A nanobody against a bacterial 4-fold beta flower domain-containing protein

A glutamine in a loop of the target, a bacterial 4-fold beta flower domain-containing protein, was the most distinctive residue of the site, since the starting nanobody met it with both its framework and CDR3. All structures and binding outcomes here were computed, and none was measured in an experiment.

Target sequence: MTPVFDAQGHTVAWIDKDGNDLIVFNLQGGPLAFIDDGGVYTFSSAFCGFYEDGFFRDRSGNSVAFTECASGGPLTPITEITPIEPITAIPPITPIAPITPISPIGSLSWSQVGWSDFIGAT

Starting nanobody: EVQLVESGGGLVQAGGSLRLSCVASGITISNKLMAWYRQPPGNERDWVATIVNGNKVYADSVKGRFTVSRDNAKNTLYLQMNSLEPEDTATYYCWDNEDDIWGQGTLVTVSS

Numbering is sequential along each chain, not by an antibody scheme. The glutamine, target Q28, lay against binder W95 and W102 and was hydrogen-bonded to binder Y37 and D100. The binder's CDR2 covered target L32, F43 and the helical stretch from S116 to G120. Each step applied a mutation to the template, the best design up to that point.

Step 1. Predicted binding to the target, given L to F at position 33, dropped sharply. In CDR1, the leucine had rested against target N26 and L32, whereas the variant could not be placed reliably. A rigid aromatic ring was probably too bulky for this spot, and the template was kept.

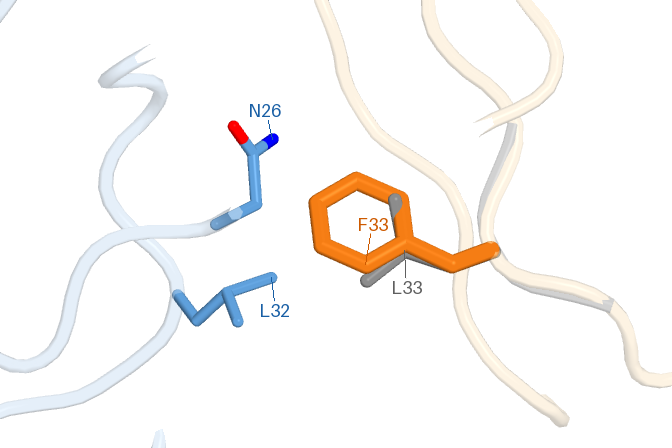
L to F at position 33, overlaid on the template's pose beside target N26 and L32, with the old side chain gray, the new one orange and target residues blue. Each close-up shows one of several predicted models, with close polar atoms joined by dashes; the text goes by what most predictions agree on, which may be fewer bonds.

Step 2. With D to G introduced at position 100, the predicted affinity fell steeply. The CDR3 aspartate had hydrogen-bonded to target Q28, and the variant had no dependable binding geometry. Glycine both removes the polar group and loosens the backbone, so either effect could have been responsible. The mutation was discarded.

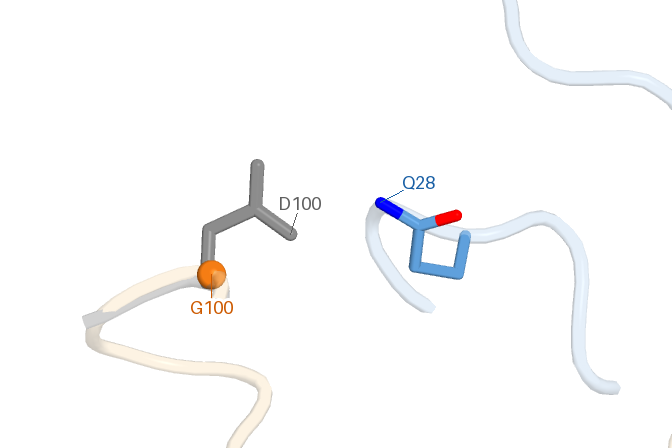
D to G at position 100, overlaid on the template's pose, with target Q28.

Step 3. With K to D at position 32, modelled binding improved. Neither side chain at this CDR1 position made a lasting contact with the target, but binder E98 gained a hydrogen bond to target S116. The benefit therefore seemed indirect, perhaps because the charge reversal shifted the neighbouring loops. This variant became the template.

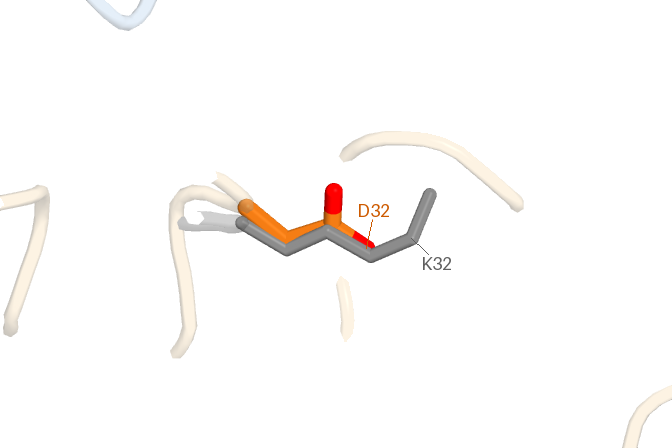
K to D at position 32, with no target residue near enough to be drawn.

Step 4. Once the binder acquired E to H at position 98, the complex was predicted to be about as stable as before. The CDR3 glutamate's hydrogen bond to target S116 disappeared, and histidine found no regular partner. Binder D100 regained its bond to target Q28, which may have compensated. The template retained E98.

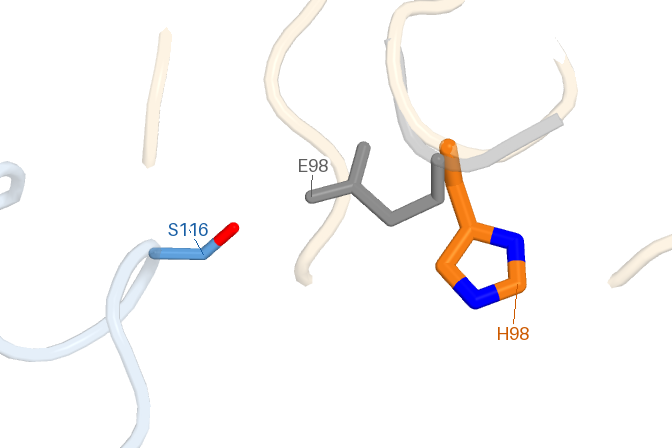
E to H at position 98, with target S116.

Step 5. Computed binding, given V to S at position 52, dropped substantially. The CDR2 valine had nestled against S116, I119 and G120 of the target helix, and with serine the arrangement of the complex became uncertain. A smaller, polar side chain presumably covered this surface poorly, and valine stayed.

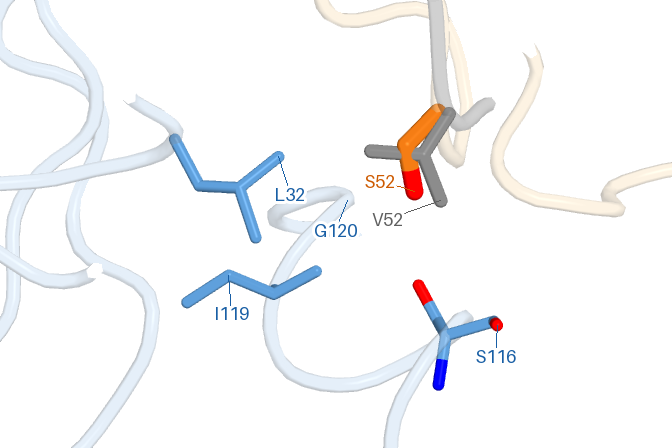
V to S at position 52, overlaid on the template's pose, with target L32, S116, I119 and G120.

Step 6. With V to I introduced at position 57, the expected affinity fell. In CDR2, valine had touched target L32, F43 and P92, and isoleucine kept L32 and F43 but lost P92. Binder N53 also lost contact with target G120, and binder N55 lost its hydrogen bond to the backbone of target L32, although binder D100 bonded to target Q28. The extra methylene apparently nudged CDR2 out of place, and the mutation was not adopted.

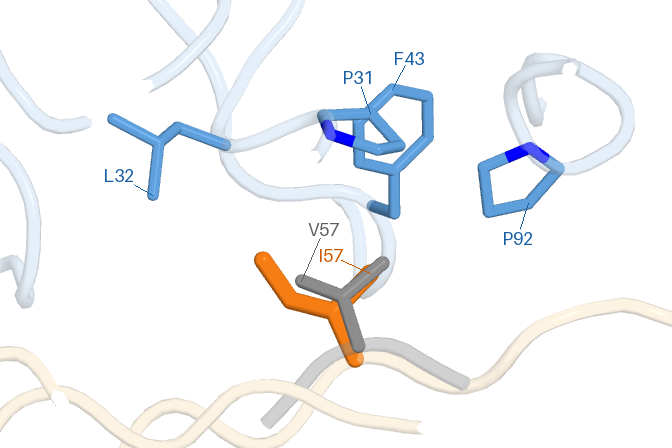
V to I at position 57, with target P31, L32, F43 and P92.

Step 7. With N to Y at position 31, predicted binding weakened greatly. The CDR1 asparagine had only grazed target S116, yet the variant yielded no trustworthy complex. So slight a contact did not explain the loss, though the ring may have crowded the helix. The template was unchanged.

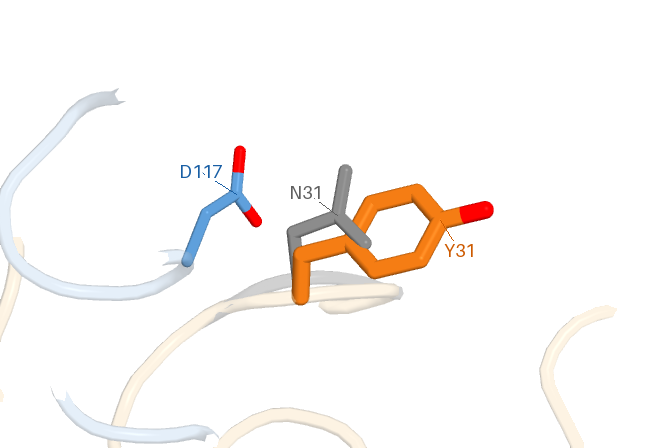
N to Y at position 31, overlaid on the template's pose, with target D117.

Step 8. When the binder acquired L to F at position 33, this time alongside D32, the modelled complex was much less stable. Leucine's fit against target N26 and L32 again gave way to an uncertain placement. The neighbouring charge reversal had evidently not made room for a ring, and leucine remained.

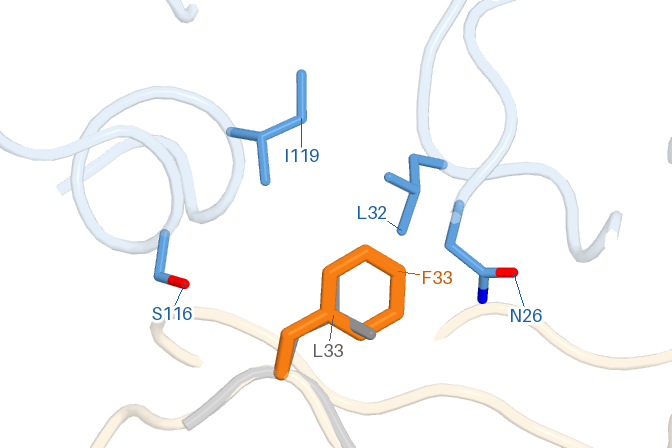
L to F at position 33, overlaid on the template's pose, with target N26, L32, S116 and I119.

Step 9. Predicted binding, given E to L at position 98, dropped sharply. Glutamate had hydrogen-bonded to target S116, and the leucine variant could not be positioned reliably. Losing that bond was unlikely to be the whole cause, because histidine had lost it with little effect. The position more probably needed a polar side chain, and the mutation was rejected.

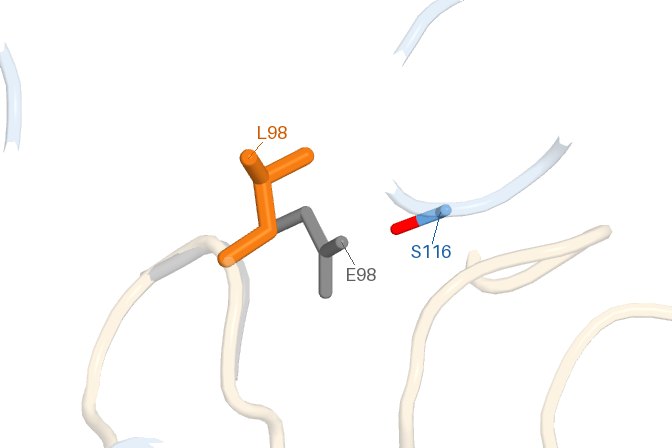
E to L at position 98, overlaid on the template's pose, with target S116.

Step 10. With N to Y introduced at position 55, the computed affinity fell steeply. This CDR2 asparagine had hydrogen-bonded to the backbone of target L32 and I119 while lying against target T42 and G120. Tyrosine left the binding mode unresolved, probably because its long ring could not replace a compact amide bridging separate stretches of backbone. Asparagine was kept.

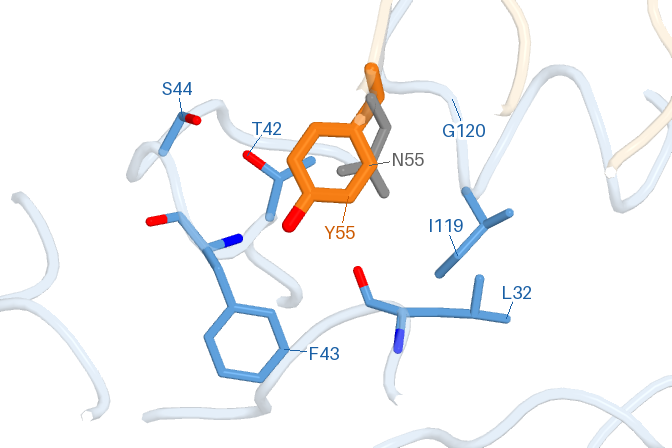
N to Y at position 55, overlaid on the template's pose, with target L32, T42, F43, S44, I119 and G120.

Step 11. With N to F at position 97, modelled binding weakened markedly. The CDR3 asparagine had just brushed target L27, and the variant had no well-defined position on the target. A bulky ring unable to form hydrogen bonds may have fitted badly against this loop. The template stood.

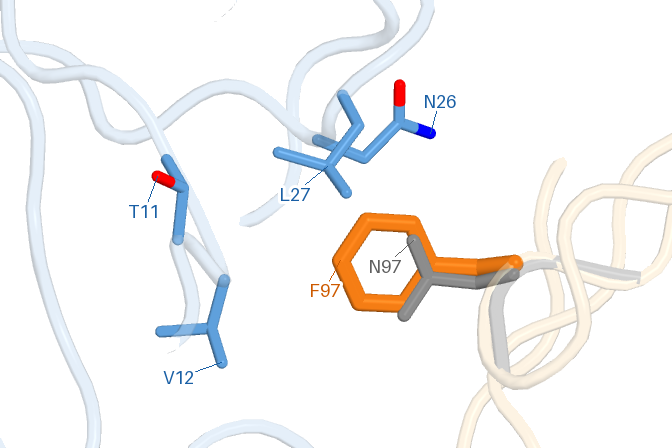
N to F at position 97, overlaid on the template's pose, with target T11, V12, N26 and L27.

Step 12. Once the binder acquired N to G at position 53, the complex was predicted to be more stable. The CDR2 asparagine had hydrogen-bonded to target D117 and the backbone of target S116, and had lain against target G120 and T122. Glycine only skimmed the latter pair, so the contacts did not account for the gain. Its backbone freedom may have relieved strain in the CDR2 turn. The variant became the template.

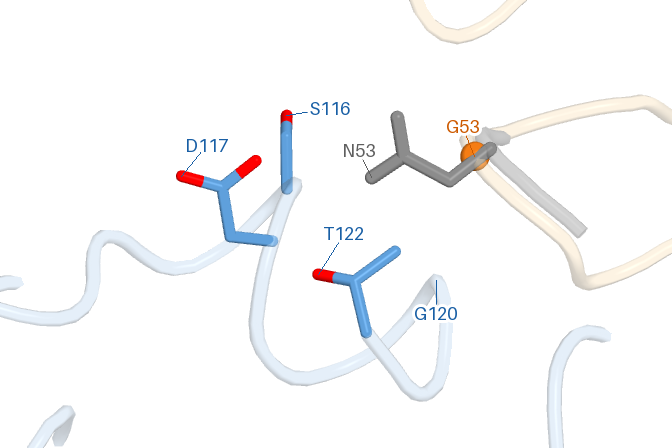
N to G at position 53, with target S116, D117, G120 and T122.

Step 13. Expected binding, given L to Y at position 33, dropped substantially. Leucine had still sat against target N26 and L32, and tyrosine, like phenylalanine, gave no dependable complex. The shared result pointed to the size and shape of the ring as the problem, and the mutation was discarded.

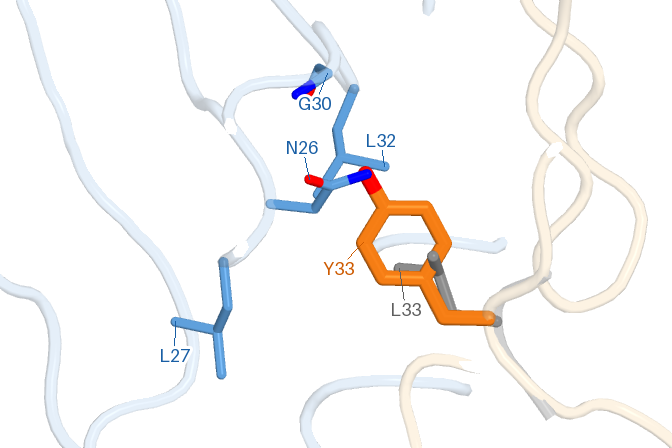
L to Y at position 33, overlaid on the template's pose, with target N26, L27, G30 and L32.

Step 14. With Y to E introduced at position 58, the predicted affinity held roughly steady. Both side chains at this CDR2 position made only glancing contact with target P92. The position seemed peripheral enough to accept a charge in place of a ring, but without a clear gain the template kept tyrosine.

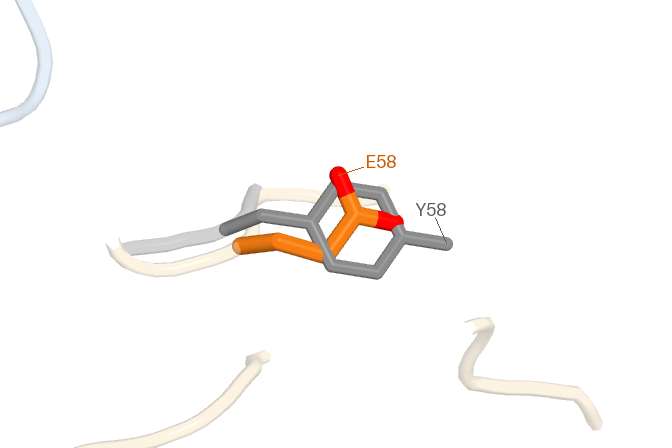
Y to E at position 58, with no target residue near enough to be drawn.

Step 15. With N to Q at position 97, computed binding improved greatly. Where asparagine had scarcely reached target L27, glutamine lay against it and hydrogen-bonded to the backbone of target V12 and L27. Binder W95 also gained contact with target L27, while binder W47 lost contact with target P92. The added methylene probably brought the amide within reach of backbone groups that phenylalanine could not have satisfied. This variant became the template.

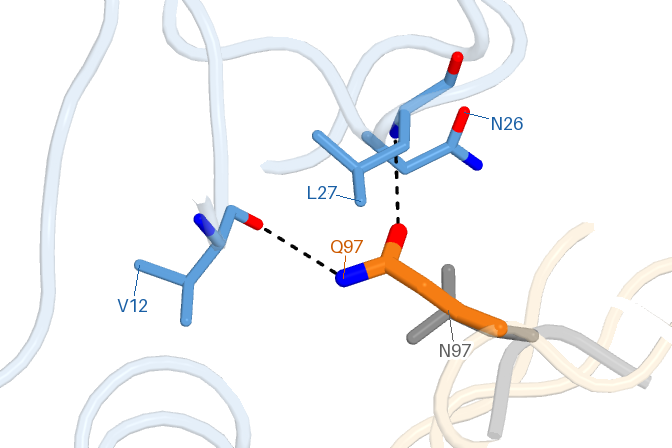
N to Q at position 97, with target V12, N26 and L27.

Step 16. When the binder acquired W to T at position 95, the modelled complex was far less stable. The CDR3 tryptophan had spanned target N26, L27 and Q28, and the threonine variant could not be placed with confidence. The small side chain presumably left much of that loop uncovered, and tryptophan was retained.

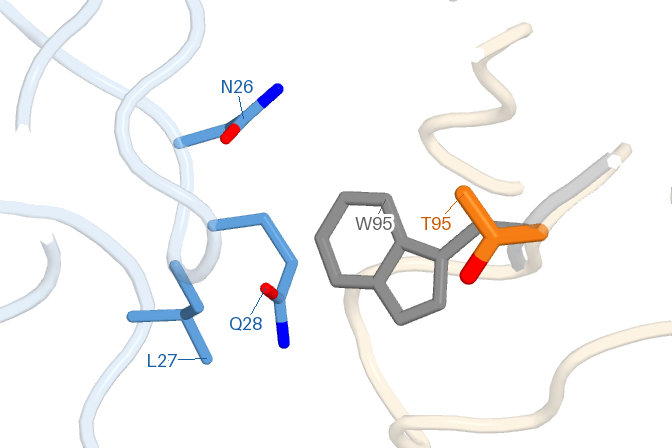
W to T at position 95, overlaid on the template's pose, with target N26, L27 and Q28.

The best design came from step 15 and carried K to D at position 32, N to G at position 53 and N to Q at position 97. Its interface was modelled with confidence, and its predicted binding was far better than that of the starting nanobody.

Final nanobody: EVQLVESGGGLVQAGGSLRLSCVASGITISNDLMAWYRQPPGNERDWVATIVGGNKVYADSVKGRFTVSRDNAKNTLYLQMNSLEPEDTATYYCWDQEDDIWGQGTLVTVSS

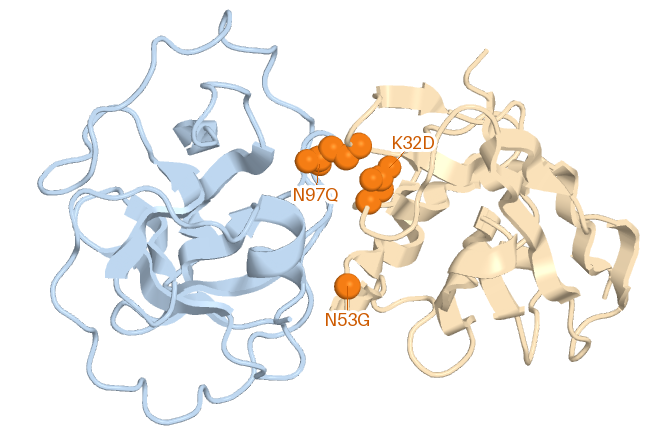
The whole final complex, with the target pale blue, the binder pale orange and the side chains that differ from the start as orange spheres.

The predictions favored a binder that held both the target's N26 to L32 loop and its helix. On the loop side, they favored a broad tryptophan at binder position 95, a leucine at 33, and a glutamine at 97 long enough to bond to the backbone of target V12 and L27. The unvaried framework residues Y37 and W102 met target Q28, and framework W47 covered target G30, P31 and A89.

In CDR2, they favored compact hydrophobic valines at 52, against the helix, and at 57, against target P31, L32, F43 and P92. They also favored an asparagine at 55 bridging the backbone of target L32 and I119, and a glycine at 53, next to binder G54, which in the final complex bonded backbone to backbone with target G120. Aspartate at binder positions 32 and 100 and a polar residue at 98 were preferred, although none made a steady contact in that complex. The predictions argued against aromatic rings at binder positions 31, 33, 55 and 97, extra bulk at 57, leucine at 98, and the smaller side chains tried at 52, 95 and 100.